The starting design is a 125-residue nanobody (VHH) that sits against a largely helical surface of Fumarase D from Serratia, making most of its contacts through CDR3.

Target sequence: MSSGFEDSKALYIGICTVVGDAFLALANEERETQKADVINELKTAITREGRDIGLDEARELAIEWLER

Starting nanobody sequence: EVQLVESGGGVVQPGGSLRLSCAASGFSIDYKTMYWYRQAAGIERELIASIRNDGTADYVDSVKGRFTISRDNSENTMYLQMNSLRAEDTGLYYCAKITVEIDPDEGEVDEYFYWGQGTLVTVSS

Numbering is sequential along each chain and follows no antibody scheme. In CDR3, Val100, Ile102 and Val109 cover a hydrophobic patch formed by target Leu11, Tyr12, Ile15, Leu61 and Trp65. Binder Lys32 and Lys97 form salt bridges with target Glu64, and binder Glu101 pairs with target Arg68. All structures and binding outcomes here are computational estimates, and none has been measured.

## Variant 1: E106W and E111I

In CDR3, the Glu106 backbone hydrogen-bonds to target Lys9, while Glu111 lies against target Phe5, Leu11 and Leu61. With E106W and E111I, predicted affinity is essentially neither gained nor lost, so the starting design remains the current lead. Ile111 touches target Met1 and Leu61, Trp106 finds no stable partner, and contacts with target Lys9 disappear. Gains and losses may cancel.

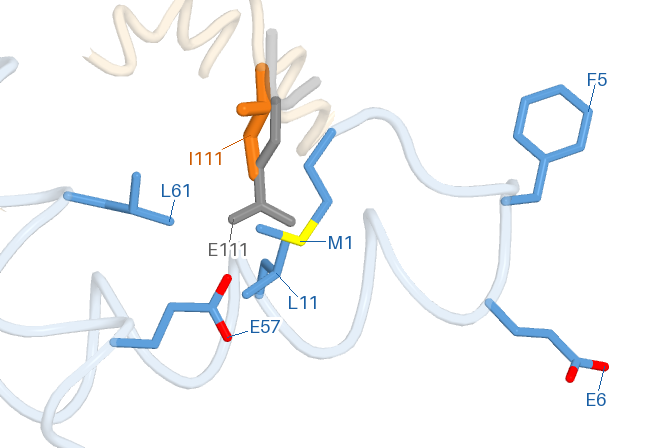
E111I near target Met1, Leu11 and Leu61, with the old side chain gray, the new one orange and target residues blue. Throughout, dashed lines are the polar contacts of just the one model drawn; the discussion ignores those that don't recur across predictions.

## Variant 2: Y31F and E108T

Tyr31 in CDR1 rests on target Lys43, and Glu108 in CDR3 forms a salt bridge with target Lys9. With Y31F and E108T, the nanobody is predicted to bind more tightly and becomes the current lead. Phe31 adds target Ile46 and Ile63, while Thr108 meets target Ser8. Dropping the ring hydroxyl may suit these nonpolar isoleucines, although neither mutation is tested alone.

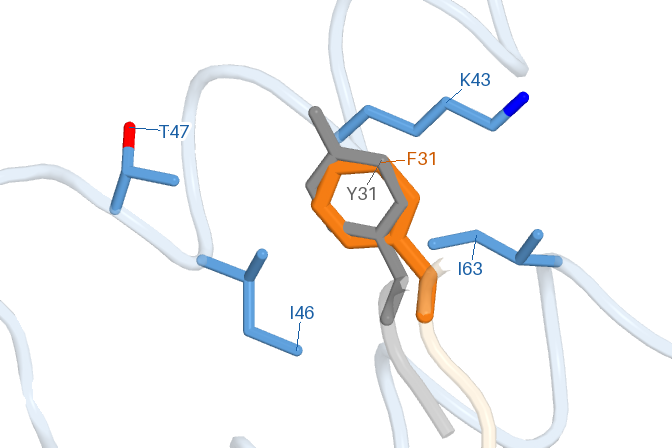
Y31F beside target Lys43, Ile46, Thr47 and Ile63.

## Variant 3: D103V

Asp103 in CDR3 only grazes target Tyr12. Computationally, D103V binds less favorably than the current lead and is dropped. Valine makes equally little contact, and the backbone hydrogen bond from binder Glu106 to target Lys9 is lost, suggesting an indirect effect on loop shape.

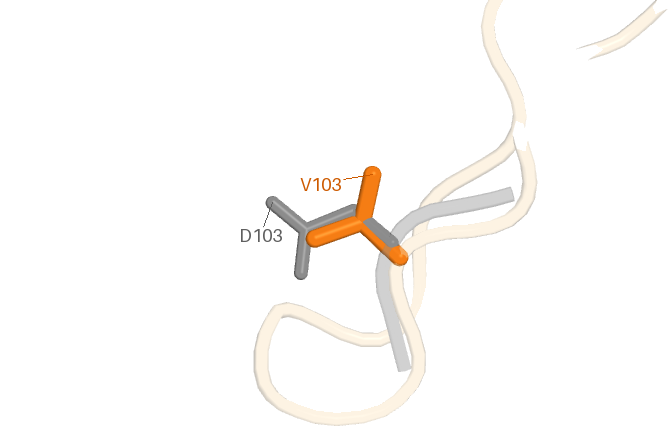
D103V, with no target residue close enough to draw.

## Variant 4: F31W and T33I

In CDR1, Phe31 contacts target Lys43, Ile46 and Ile63, and Thr33 hydrogen-bonds to target Glu60. The predicted effect of F31W and T33I is a reduction in binding, so neither is kept. Tryptophan reaches no new partners, and isoleucine loses the hydrogen bonds. Either the bulkier ring or a nonpolar group beside a carboxylate could be responsible.

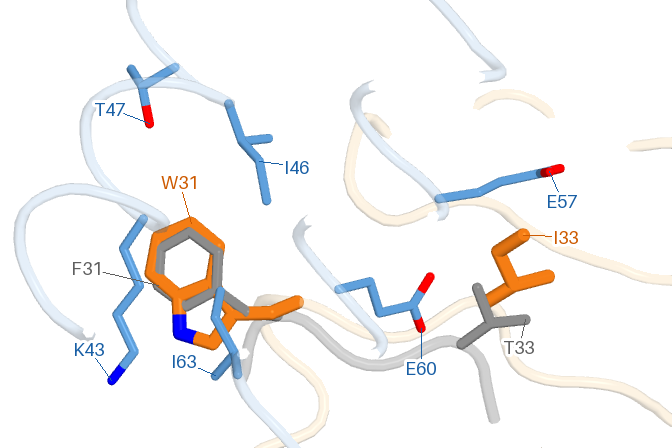
F31W and T33I near target Lys43, Ile46, Glu60 and Ile63.

## Variant 5: V100W and T108E

Binder Val100 sits against target Leu61 and Trp65, its backbone bonded to target Arg68, while Thr108 touches target Ser8. As a result of V100W and T108E, predicted affinity falls sharply, and both are discarded. No reliable binding geometry emerges. Because the starting design accommodates Glu108, crowding by tryptophan is a plausible but unproven cause.

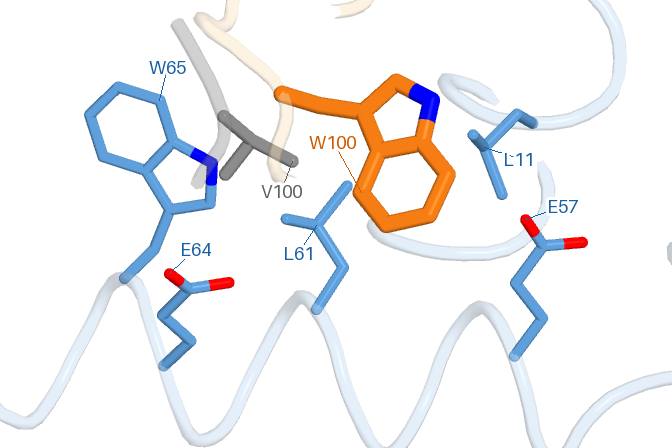
V100W near target Leu61, Glu64 and Trp65.

## Variant 6: I98L

Ile98 in CDR3 lightly contacts target Leu61 and Glu64. With I98L, the nanobody is expected to bind much like the current lead, which stands. Leucine brushes the same residues and target Glu57, apparently adding little useful packing.

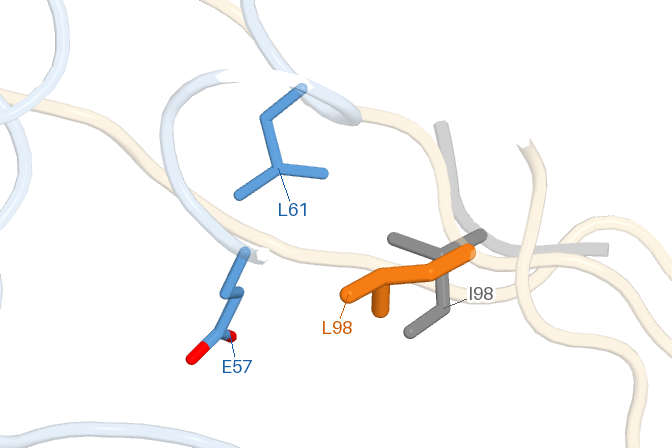
I98L beside target Glu57 and Leu61.

## Variant 7: V100F and V109S

Binder Val100 contacts target Leu61 and Trp65, while Val109 covers target Leu11, Tyr12 and Ile15 and hydrogen-bonds through its backbone to target Ser8. Computationally, V100F with V109S binds less favorably than the current lead and is set aside. Phe100 reaches more residues, but Ser109 loses target Ile15 and a bond to Ser8, and the salt bridge from binder Glu101 to target Arg68 breaks. The larger ring may not compensate for these losses.

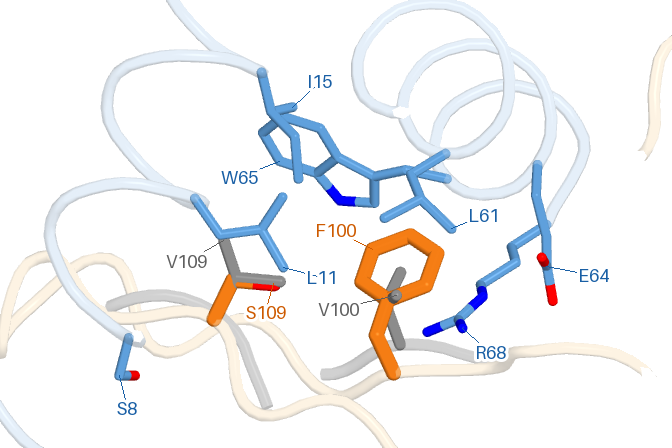
V100F and V109S among target Ser8, Leu11, Ile15, Leu61 and Trp65.

## Variant 8: V100Q and G107L

Binder Val100 rests on target Leu61 and Trp65, and Gly107 skims target Ser8, Lys9 and Tyr12. The predicted effect of V100Q and G107L is a large reduction in binding, and neither is retained. The complex cannot be modelled with confidence. Burying a polar amide could be costly, as could replacing a flexible glycine in CDR3.

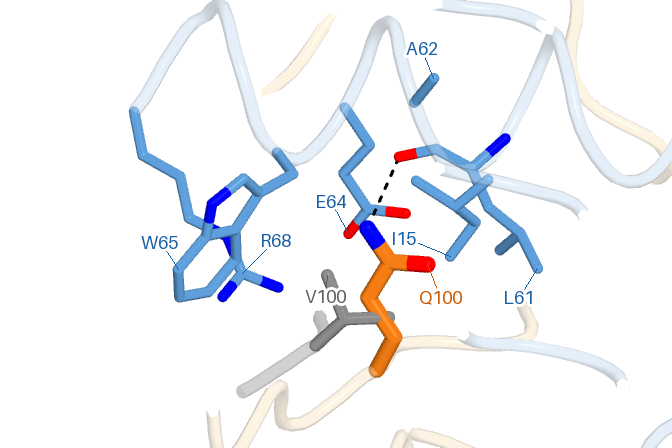
V100Q near target Ile15, Leu61, Trp65 and Arg68.

## Variant 9: T33K

Binder Thr33 hydrogen-bonds to target Glu60 through both backbone and side chain. T33K leaves predicted affinity about level, and the current lead stays. Lysine makes only glancing contact with that glutamate and forms no salt bridge. The hydrogen bonds may be dispensable, or loose charge attraction may offset their loss.

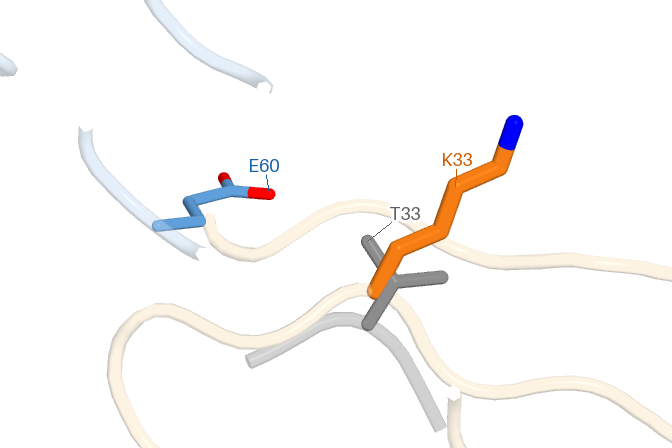
T33K beside target Glu60.

## Variant 10: K32R and E111L

Lys32 in CDR1 touches target Glu64 and pairs with target Glu67. Binder Glu111 lies on target Leu11 and Leu61, close to the like charge of target Glu57. With K32R and E111L, the nanobody is predicted to bind more tightly and becomes the current lead. Arg32 bridges both Glu64 and Glu67, while Leu111 preserves the packing without the negative charge. Broader charge pairing and relieved repulsion may both contribute.

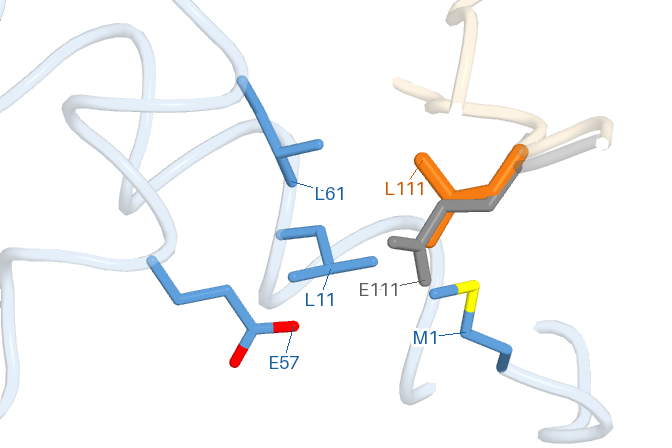
E111L near target Leu11, Glu57 and Leu61.

## Variant 11: T99Q and E101T

In the current lead, Thr99 and Glu101 of CDR3 only brush target Glu64 and Trp65, respectively. Computationally, T99Q with E101T binds comparably and is not adopted. Gln99 remains peripheral, Thr101 has no lasting contact, and binder Val100 loses its packing against target Trp65. Both replaced side chains seem to contribute little here.

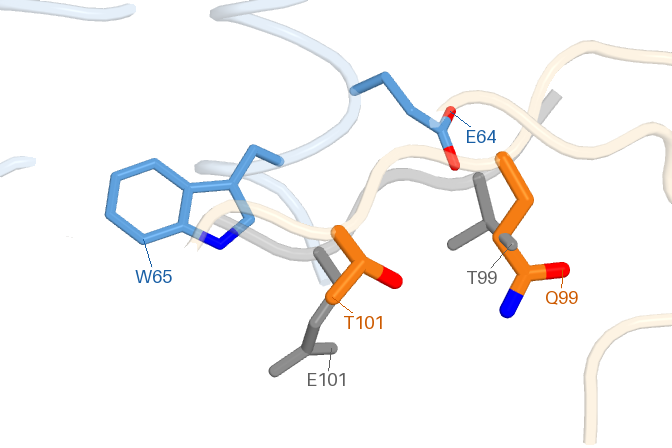
T99Q and E101T near target Glu64 and Trp65.

## Variant 12: I98M and T108L

Binder Ile98 grazes target Leu61 and Glu64, and Thr108 now rests on target Phe5. The predicted effect of I98M and T108L is neutral, leaving the current lead unchanged. Both replacements keep the same partners, so their longer side chains probably bury little extra surface.

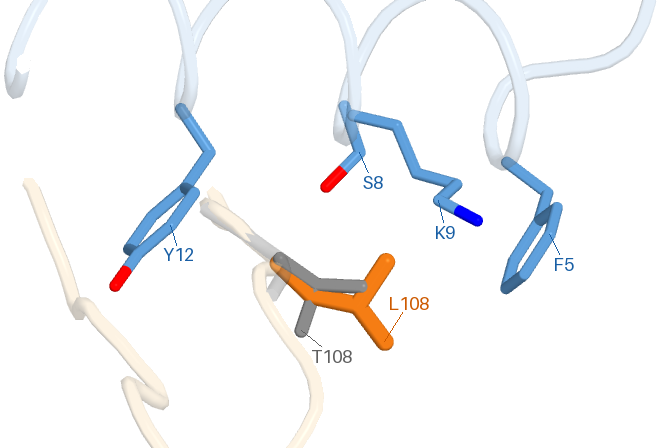
T108L near target Phe5, Ser8, Lys9 and Tyr12.

## Variant 13: I98K

Binder Ile98 has only marginal contact with target Leu61 and Glu64. As a result of I98K, predicted affinity rises, and this variant becomes the current lead. Lys98 forms a salt bridge with target Glu57, and binder Thr99 gains packing against target Glu64. Complementary charge likely supplies what leucine and methionine could not.

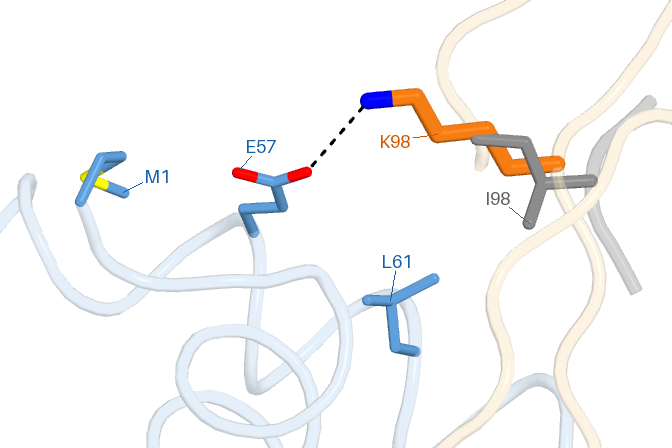
I98K beside target Met1, Glu57 and Leu61.

## Variant 14: E101Y and V109L

Binder Glu101 pairs with target Arg68, while Val109 bonds to target Ser8 and covers target Leu11, Tyr12 and Ile15. With E101Y and V109L, the nanobody is expected to bind more loosely, so both are dropped. Tyr101 trades the salt bridge for packing against target Trp65. Leu109 loses Ile15 and the backbone-to-backbone bond with Ser8, hinting that valine's compact shape fits better.

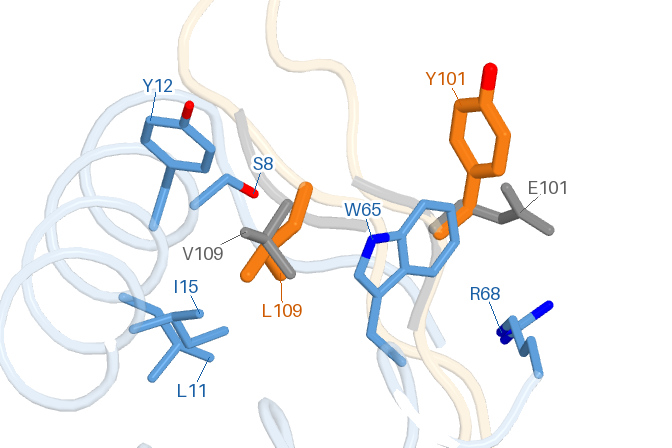
E101Y and V109L among target Ser8, Tyr12, Ile15, Trp65 and Arg68.

## Variant 15: R32Y and T99N

Binder Arg32 bridges target Glu64 and Glu67, and Thr99 hydrogen-bonds to the same Glu64. Computationally, R32Y with T99N binds far less favorably than the current lead and is discarded. Both new residues still touch Glu64, but the salt bridges from binder positions 32 and 97 vanish, as does the backbone pairing of Val109 with target Ser8. Lost charge complementarity probably contributes.

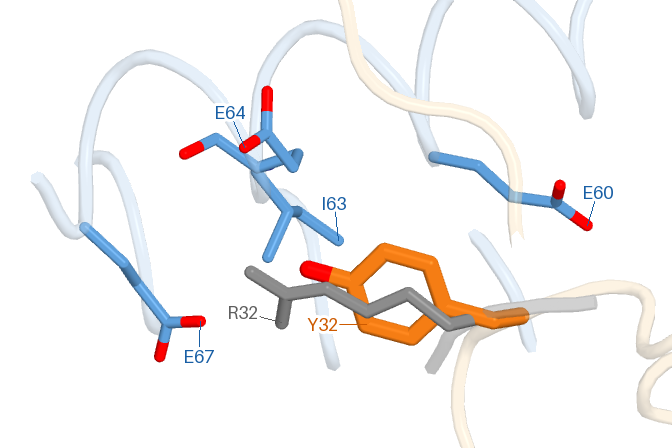
R32Y near target Glu60, Ile63, Glu64 and Glu67.

## Variant 16: K97R and D103S

In CDR3, Lys97 pairs with target Glu64, and Asp103 skims target Tyr12. The predicted effect of K97R and D103S is a reduction in binding, so the current lead stands. Both keep their contacts, but binder Arg32 loses its salt bridge to target Glu64. The arginines may compete, or removing Asp103 may hurt, as in D103V.

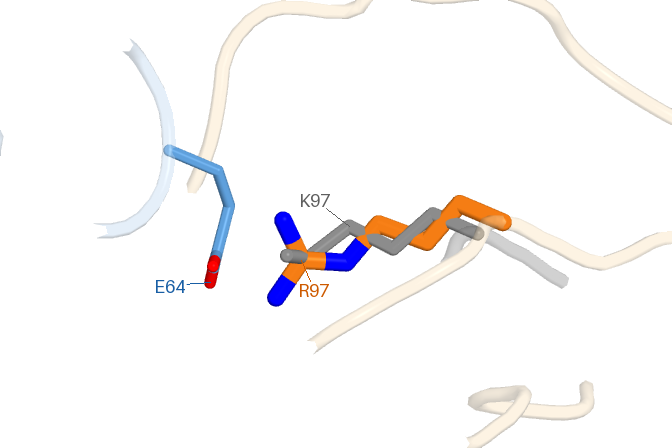
K97R beside target Glu64.

## Variant 17: T108V

Binder Thr108 rests on target Phe5. With T108V, which swaps a hydroxyl for a methyl, predicted affinity drops steeply, and the mutation is rejected. Val108 instead contacts target Ser8, Leu11 and Tyr12, while binder Thr99 and Val100 lose contacts with target Glu64 and Trp65, respectively. CDR3 may shift, but the contacts do not explain why leucine is tolerated here in variant 12 and valine is not.

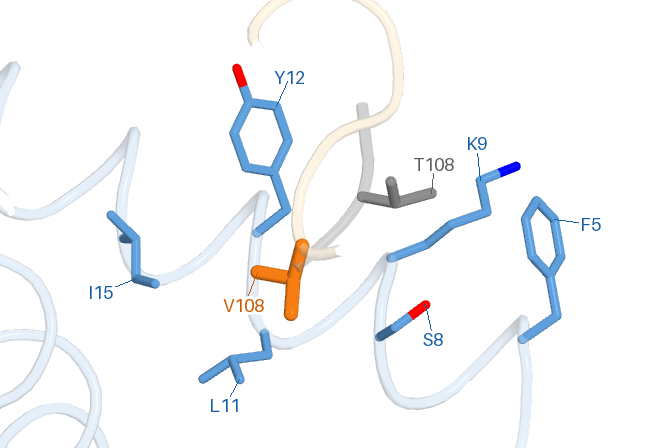
T108V among target Phe5, Ser8, Leu11 and Tyr12.

## Final design

The best design overall is variant 13, which carries Y31F, K32R, I98K, E108T and E111L. It is predicted to bind far better than the starting design, with moderate confidence in the modelled interface.

Final sequence: EVQLVESGGGVVQPGGSLRLSCAASGFSIDFRTMYWYRQAAGIERELIASIRNDGTADYVDSVKGRFTISRDNSENTMYLQMNSLRAEDTGLYYCAKKTVEIDPDEGTVDLYFYWGQGTLVTVSS

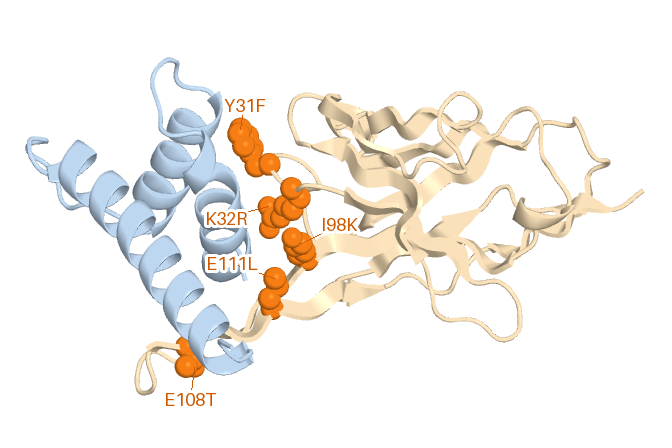
The final complex, with the target pale blue, the binder pale orange and the side chains that differ from the start as orange spheres.

## What the target favors

The predictions favor positive side chains facing the target's acidic helical surface: Arg32 at target Glu64 and Glu67, Lys97 at Glu64, and Lys98 at Glu57. Of the retained mutations, only I98K is tested alone.

For the nonpolar surface, they favor binder Val100 on target Leu61 and Trp65, Ile102 on target Tyr12, Ile15 and Trp65, and Val109 on target Leu11, Tyr12 and Ile15, with its backbone bonded to target Ser8. Binder Phe31 near target Ile46 and Leu111 on target Leu61 extend this packing.

On the binder, the predictions argue against valine at 108 and against replacing Asp103, despite its minimal contact. Paired mutations also suggest, less certainly, avoiding larger or polar residues at 100 and 109 and the loss of positive charge at 32.